# Designing a minibinder for a Roizmanbacteria endonuclease

The target is an endonuclease from Candidatus Roizmanbacteria, possibly a single domain of it.

Target sequence: MHYFYILRCSGNSLYCGQTTSIGRRIKEHNEDPKKSARYTWGRRPVRLVYFEEYKTLSDVLKRELEVKSWTKKKKELLVESWKAGKK

Starting binder: SEVEAILRRLRRLARFARRLGVAAILAVLRYYEPRLVAVANGEVDAAFYARNGGYDNEQDYLYDLQDTLDRFAEYLDEEEARQQ

Predicted complex (target, then binder):
Amino acid sequence: MHYFYILRCSGNSLYCGQTTSIGRRIKEHNEDPKKSARYTWGRRPVRLVYFEEYKTLSDVLKRELEVKSWTKKKKELLVESWKAGKK
Amino acid sequence: SEVEAILRRLRRLARFARRLGVAAILAVLRYYEPRLVAVANGEVDAAFYARNGGYDNEQDYLYDLQDTLDRFAEYLDEEEARQQ
Repeated sequence: MHYFYILRCSGNSLYCGQTTSIGRRIKEHNEDPKKSARYTWGRRPVRLVYFEEYKTLSDVLKRELEVKSWTKKKKELLVESWKAGKK
Repeated sequence: SEVEAILRRLRRLARFARRLGVAAILAVLRYYEPRLVAVANGEVDAAFYARNGGYDNEQDYLYDLQDTLDRFAEYLDEEEARQQ
């Protein structure tokens, strides 16, 4: 199973990525300077605010690329829909 | 330059992904390549791509791209080992 995810960073920015294990990845972002991301390390702590499940690498990478191309406002709308909706 | 170095790394990873048959990664690399070429040629400022993606500045955009390449390199190394 592959996950697309969005993190809320300190300073209120968003970061999106993909992983096979959300729990492991969030821990890496917050605690492991080698495995984290350049973007998130200086913006710790980060927390999960959105995710989606995908069966294939191809589908999760397509989604990640799509969302990475969005404005911050559009990314925020997606995050807010998850808070307001069912998941 | 930093952009040219990233572009060279991206091209190496694209050849690696093609050799291993990892079309999903190759497609993402093919999305980024012309954008980096345009930046390297001075045709587009990387800050333009940063603003469109909600990054505060060019450096954050390039950091995120380098993180993406790191994840792809890890996946491709593991895939190569599986194919051995």

All structures and outcomes here are computed predictions about the binding interface, not measurements.

## Binder helices 2 and 4

Binder A24 rests against target L57 and S58, and binder D64 forms a salt bridge with target K68. What do A24→K and D64→Q do together?

Prediction: The variant is expected to be a weaker binder, so the starting design remains the baseline. K24 lies against target S58 and L61, while binder V28 loses L61. Q64 only grazes target K68. Despite new hydrogen bonds elsewhere, the altered packing or the lost salt bridge may be costly.

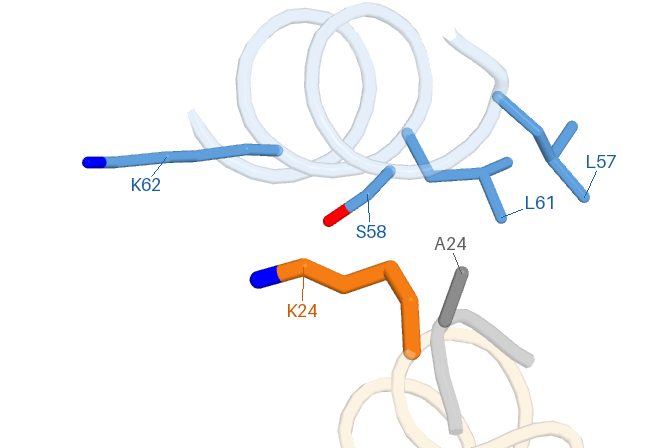
A24→K near target L57, S58, L61 and K62, with the old side chain in gray, the new one in orange and target residues in blue. Throughout, dashed lines are the polar contacts of just the one model drawn; some don't hold up in repeat predictions, and the text doesn't count them.

Binder Q59, in helix 4, has no lasting contact with the target. Does Q59→E matter?

Prediction: This is expected to be a much weaker binder, and the baseline stays. E59 makes no lasting contact either, so the contacts do not explain the drop.

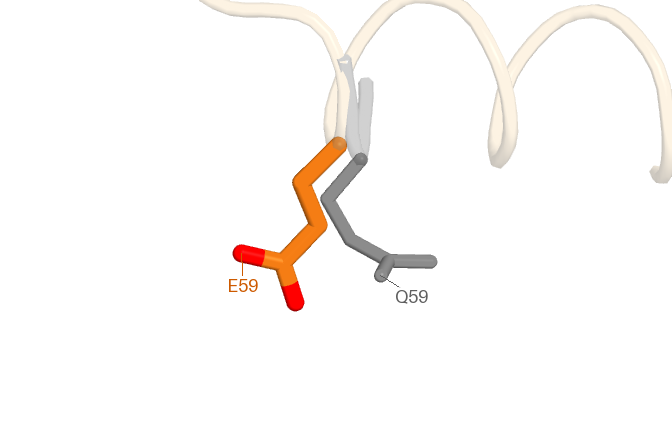
Q59→E, with no target residue close enough to be drawn.

Binder D67 hydrogen-bonds to target Y15, touches A37 and pairs with R25. Binder R71 lies against that same arginine, positive beside positive. What follows from D67→N with R71→Q?

Prediction: A weaker binder is expected, and neither substitution is kept. N67 retains Y15 and A37 but loses the salt bridge, while Q71 just brushes target Y15, Q18 and R25. Losing the acid may outweigh both the relief of repulsion and a new bridge from binder D56 to target R43.

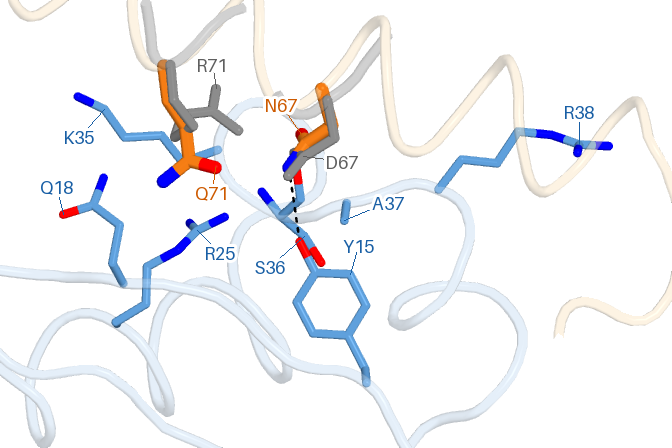
D67→N and R71→Q near target Y15, Q18, R25, A37 and R38.

## Around target R25 and R38

Binder Y63 leans on target R38, and binder R71 still faces target R25. How does Y63→H with R71→E compare?

Prediction: The variant is expected to bind about as well as the baseline, which stays. H63 keeps the R38 contact. E71 forms a salt bridge with R25 but sits near the negative target E64, so gains and costs may cancel.

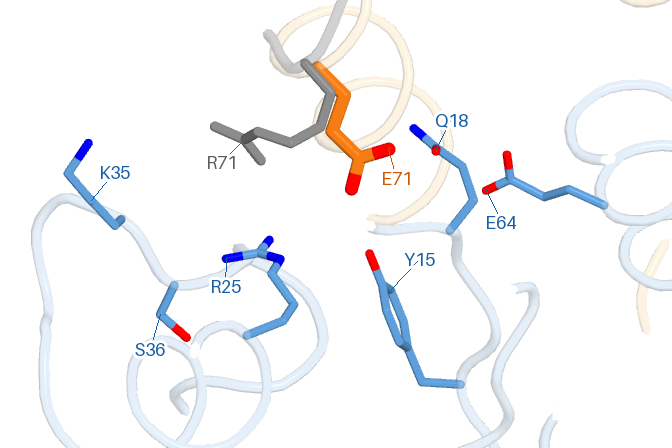
R71→E near target Y15, Q18, R25 and E64.

What if binder Y63, with its ring against target R38, is changed alone by Y63→D?

Prediction: This variant is expected to be a stronger binder and becomes the baseline. D63 still lies against R38, and binder R9 now comes near that arginine too. No salt bridge appears at D63, but its negative charge plausibly suits this positive surroundings better than a neutral ring does.

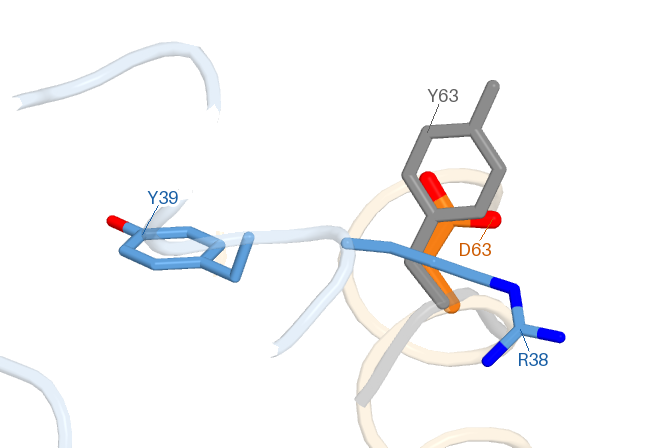
Y63→D beside target R38 and Y39.

Binder V28 nestles against target L61 and L65, while binder R71 adjoins target R25. What comes of V28→L with R71→E?

Prediction: The pair is expected to make a much weaker binder and is dropped. L28 touches the same leucines. E71 hydrogen-bonds to target Y15 and stays near E64, this time without bridging to R25. The larger leucine may crowd the interface, or the glutamate may be poorly placed; the variant cannot separate them.

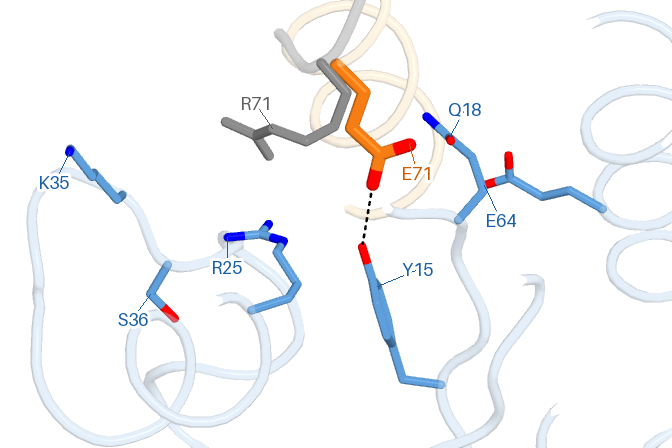
R71→E among target Y15, Q18, R25 and E64.

Binder A23 has no regular target contact, and binder T68 lightly touches target E64 and K68. What happens with A23→K and T68→K?

Prediction: A much weaker binder is expected, and the baseline is unchanged. The complex cannot be modelled reliably, so new contacts are unknown. A long, positive side chain beside target K68 could cause crowding or repulsion, but that is conjecture.

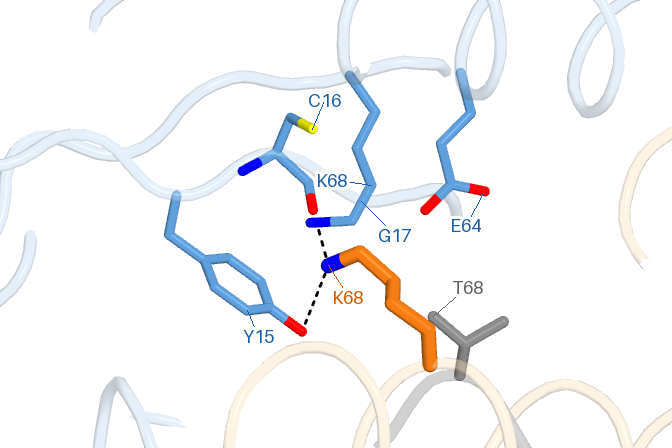
T68→K near target Y15, E64 and K68.

The backbone of binder G53, in a loop, hydrogen-bonds to target K75. Binder D67 now touches target A37 and holds R38 through a salt bridge and a bond to its backbone. How do G53→T and D67→E fare?

Prediction: Together they are expected to give a weaker binder, and both are discarded. T53 keeps its bond and adds contact with target S69. E67 retains A37 and the backbone bond, but R38 now pairs with binder D63 instead of positions 67 and 70. The longer acid may disturb this network, or the loop may need glycine's flexibility.

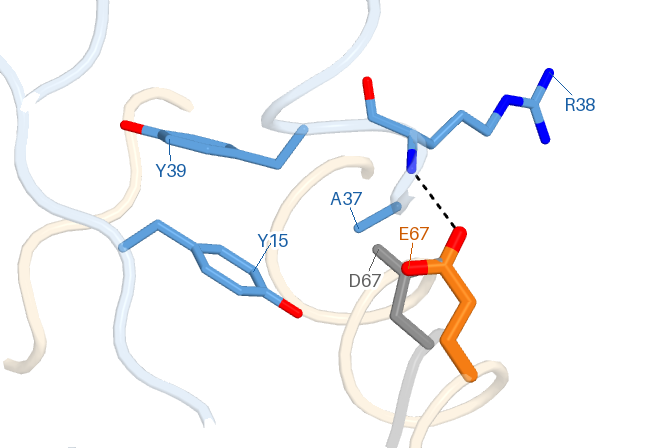
D67→E near target Y15, A37, R38 and Y39.

Binder Q66 also lies against target R38. What is the effect of Q66→E?

Prediction: The result is expected to be a much weaker binder, leaving the baseline in place. E66 hardly reaches R38, and binder D67 and D70 lose their salt bridges to it. Another acid in this already acidic cluster may upset the arrangement around the arginine.

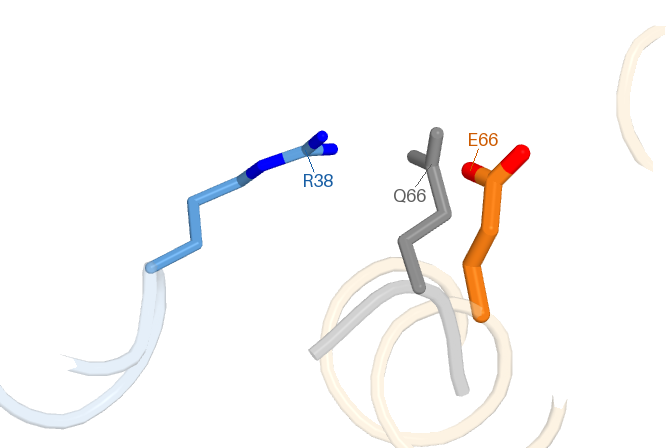
Q66→E beside target R38.

Binder A24 sits against target L57 and S58, and binder D63 against target R38. What about A24→F with D63→N?

Prediction: This combination is expected to be a much weaker binder and is not carried forward. F24 extends to target L61, which binder V28 loses, while N63 stays on R38 without a charge. The bulky ring may displace its neighbor, and removing the acid may add to the cost.

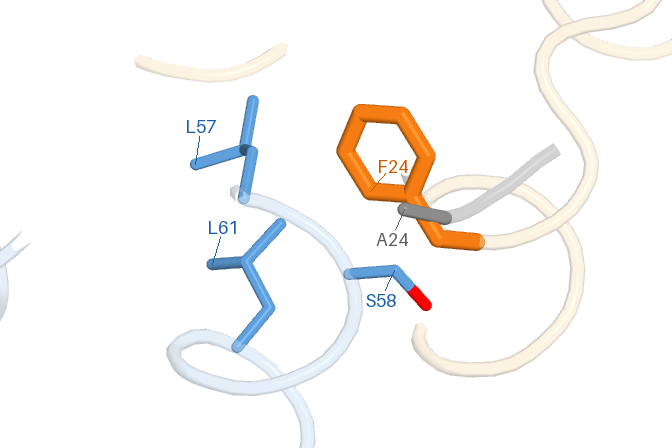
A24→F against target L57, S58 and L61.

## The binder loop and its flanking helices

Binder Y55, in the loop, only skims target K68, and binder R71 remains beside target R25. What do Y55→F and R71→D bring?

Prediction: A stronger binder is expected, and both substitutions enter the baseline. F55 settles against target Y39. D71 forms a salt bridge with R25, though it is near target E64. Binder G53 and G54 gain backbone hydrogen bonds to target W70, while binder V28 loses target L61. Ring packing and the switch from repulsion to attraction could both help, but neither is tested alone.

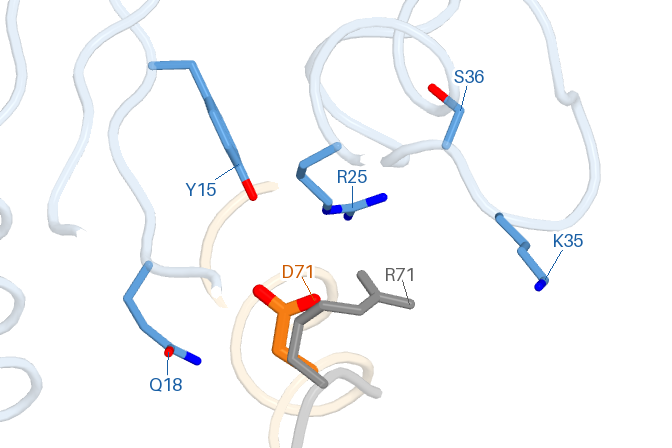
R71→D near target Y15, Q18 and R25.

Binder D64 still pairs with target K68. What does D64→Q do by itself?

Prediction: Little change in binding is expected, so D64 stays. Q64 lies against target Y15 and Y39, and binder T68 hydrogen-bonds to target K68. These contacts may compensate for the lost salt bridge.

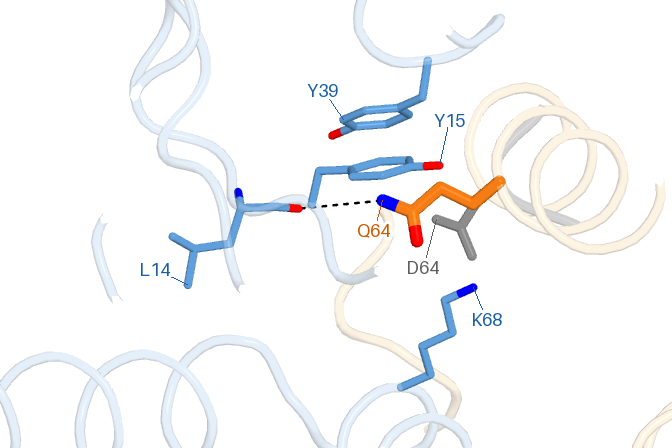
D64→Q near target L14, Y15, Y39 and K68.

In helix 3, binder A47 makes no consistent target contact and binder A50 just reaches target T71. How does A47→S with A50→E compare?

Prediction: The variant is expected to be a stronger binder, and it becomes the baseline. E50 hydrogen-bonds to the backbone of target K72, while S47 remains out of contact. The new bond is the likelier cause, although an indirect effect of the serine cannot be excluded.

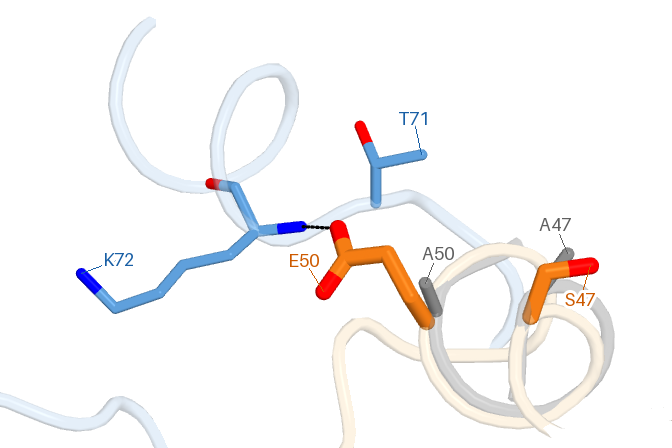
A50→E and A47→S, with target T71 and K72.

## Target L57 to K68

Binder A24 touches target L57 and S58, and binder D64 bridges to target K68. What results from A24→K with D64→S?

Prediction: This is expected to be an equally good binder, and the baseline is retained. K24 contacts target S58 and L61. S64 scarcely meets target K68, which again hydrogen-bonds to binder T68, perhaps offsetting the lost bridge. Lysine at 24 thus appears tolerable here, although it was part of a variant predicted to weaken the starting design.

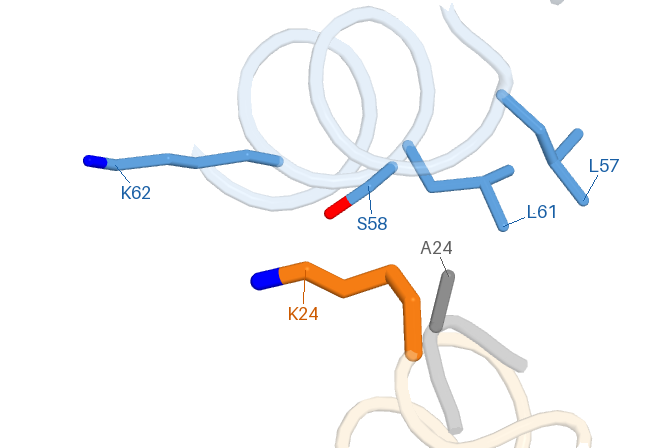
A24→K beside target L57, S58, L61 and K62.

Binder Y31 rests on target L65. Does removing its hydroxyl with Y31→F make a difference?

Prediction: The variant is expected to be neither a stronger nor a weaker binder, and Y31 is kept. F31 touches the same leucine, suggesting that the ring provides the contact and the hydroxyl adds little.

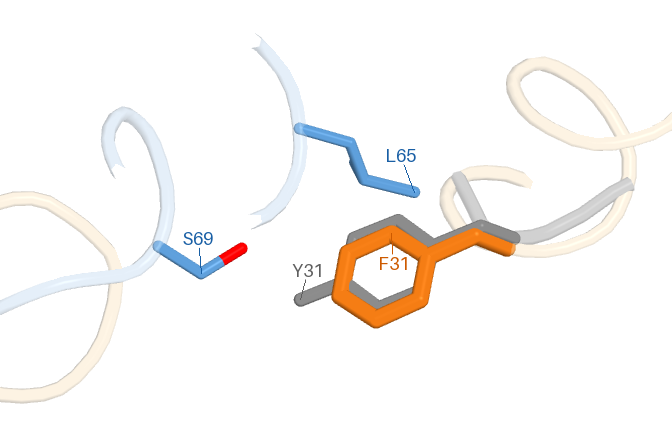
Y31→F near target L65 and S69.

## Around target Y15 and Y39

Binder F55 and D60 both lie against target Y39, and D60 also forms a salt bridge with target R43. What happens with F55→V and D60→V?

Prediction: A much weaker binder is expected, so both are left behind. V55 loses steady contact with the target, and V60 keeps Y39 but cannot pair with R43. The binder shifts position, and its A24 leaves target L57. The ring, the acid or both probably help anchor it.

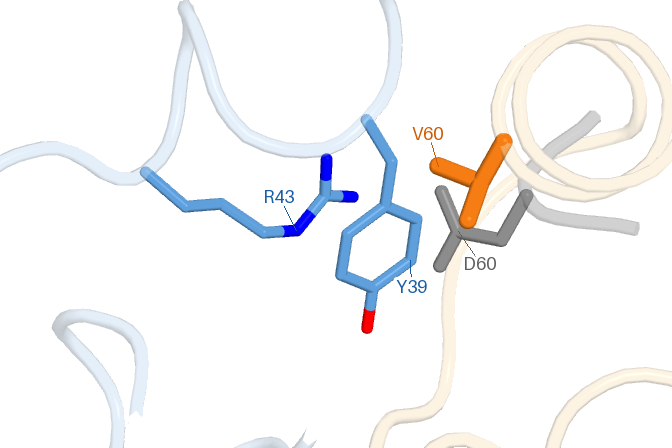
D60→V beside target Y39 and R43.

Binder D63 and Q66 both touch target R38. How do D63→N and Q66→M fare?

Prediction: The variant is expected to be a weaker binder, and the baseline holds. Both new side chains still touch R38, and binder D67 gains a salt bridge to it, so the contacts offer no clear explanation. Both variants containing N63 fall short, consistent with a useful charge there, though each has another substitution.

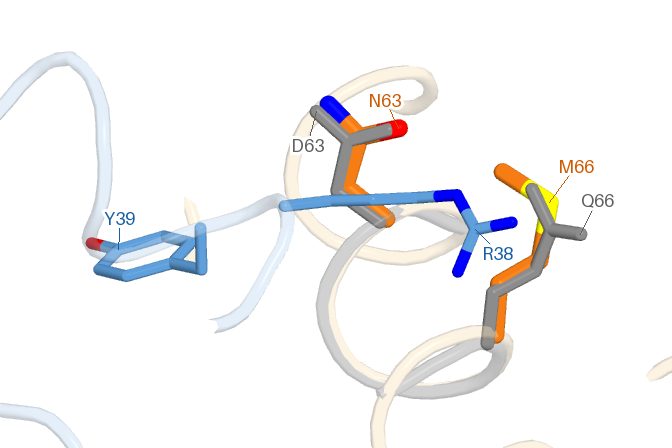
D63→N and Q66→M near target R38 and Y39.

What if binder D64, the salt-bridge partner of target K68, is changed by D64→Y?

Prediction: This is expected to be a much weaker binder, and D64 remains. Y64 presses against target Y15, C16, Y39 and K68 and hydrogen-bonds to the C16 backbone, but binder G54 loses its backbone bond to target W70. Since glutamine and serine can be tolerated here, bulk is a likelier problem than the missing charge.

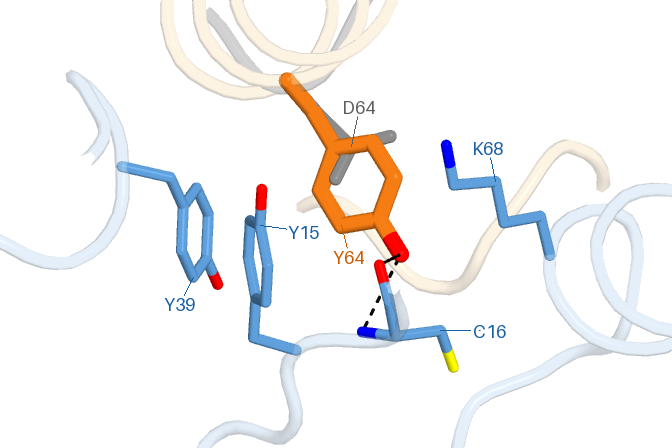
D64→Y among target Y15, C16, Y39 and K68.

Binder A24 contacts target L57 and S58. Binder D67 fits against target Y15, A37 and R38 and hydrogen-bonds to the backbone of R38 and Y39. What follows from A24→L with D67→M?

Prediction: The pair is expected to yield a much weaker binder and is not adopted. No dependable model of the complex emerges. Methionine cannot reproduce aspartate's hydrogen bonds, and leucine may crowd position 24, but either explanation is uncertain.

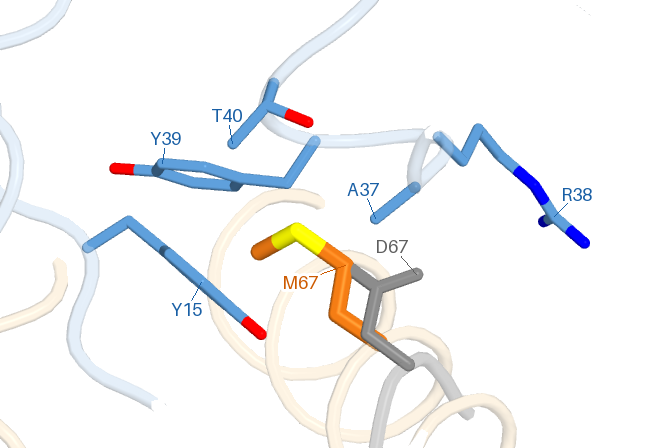
D67→M near target Y15, A37, R38 and Y39.

## What this target wants from a binder

The best design carries A47→S, A50→E, Y55→F, Y63→D and R71→D. It is expected to be a much stronger binder than the starting design, and its interface is predicted with confidence.

Final binder: SEVEAILRRLRRLARFARRLGVAAILAVLRYYEPRLVAVANGEVDASFYERNGGFDNEQDYLDDLQDTLDDFAEYLDEEEARQQ

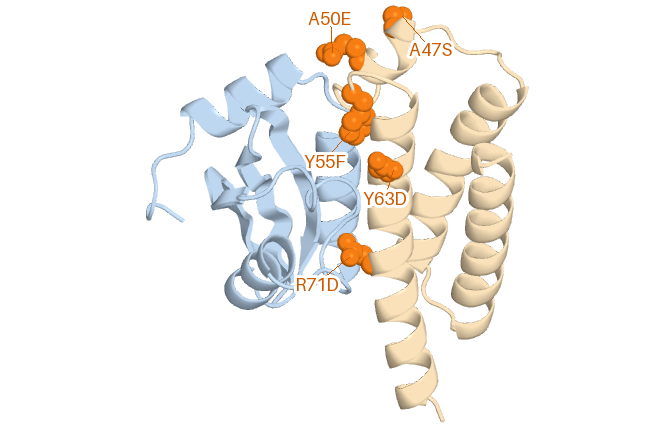
The final complex, with the target in pale blue, the binder in pale orange and side chains that differ from the start as orange spheres.

The predictions favor well-placed acids along binder helix 4. Binder D60 pairs with target R43, D70 with R38 and D71 with R25. Binder D63 and the neutral Q66 flank target R38, while binder D67 bonds to the backbone of target R38 and Y39; every variant replacing D67 falls short, though none changes it alone. Binder D64 pairs with target K68, but a modest polar side chain can serve at that position.

On the hydrophobic side, binder A24, V28, Y31, Y32, F72 and Y75 cover target L57, L61 and L65. The models favor keeping 24 and 28 small, and accept either tyrosine or phenylalanine at 31. In and near the loop, they favor binder F55 against target Y39, glycines 53 and 54 bonding to the target W70 backbone, and binder E50 reaching the target K72 backbone.

The predictions argue against glutamate at binder 59 or 66 and tyrosine at 64. Less certainly, since these come from paired substitutions, they disfavor large hydrophobic residues at 24, leucine at 28, valines at 55 and 60, and lysines at 23 and 68. Negative charge appears to help only in particular places, and extra contacts do not guarantee stronger predicted binding.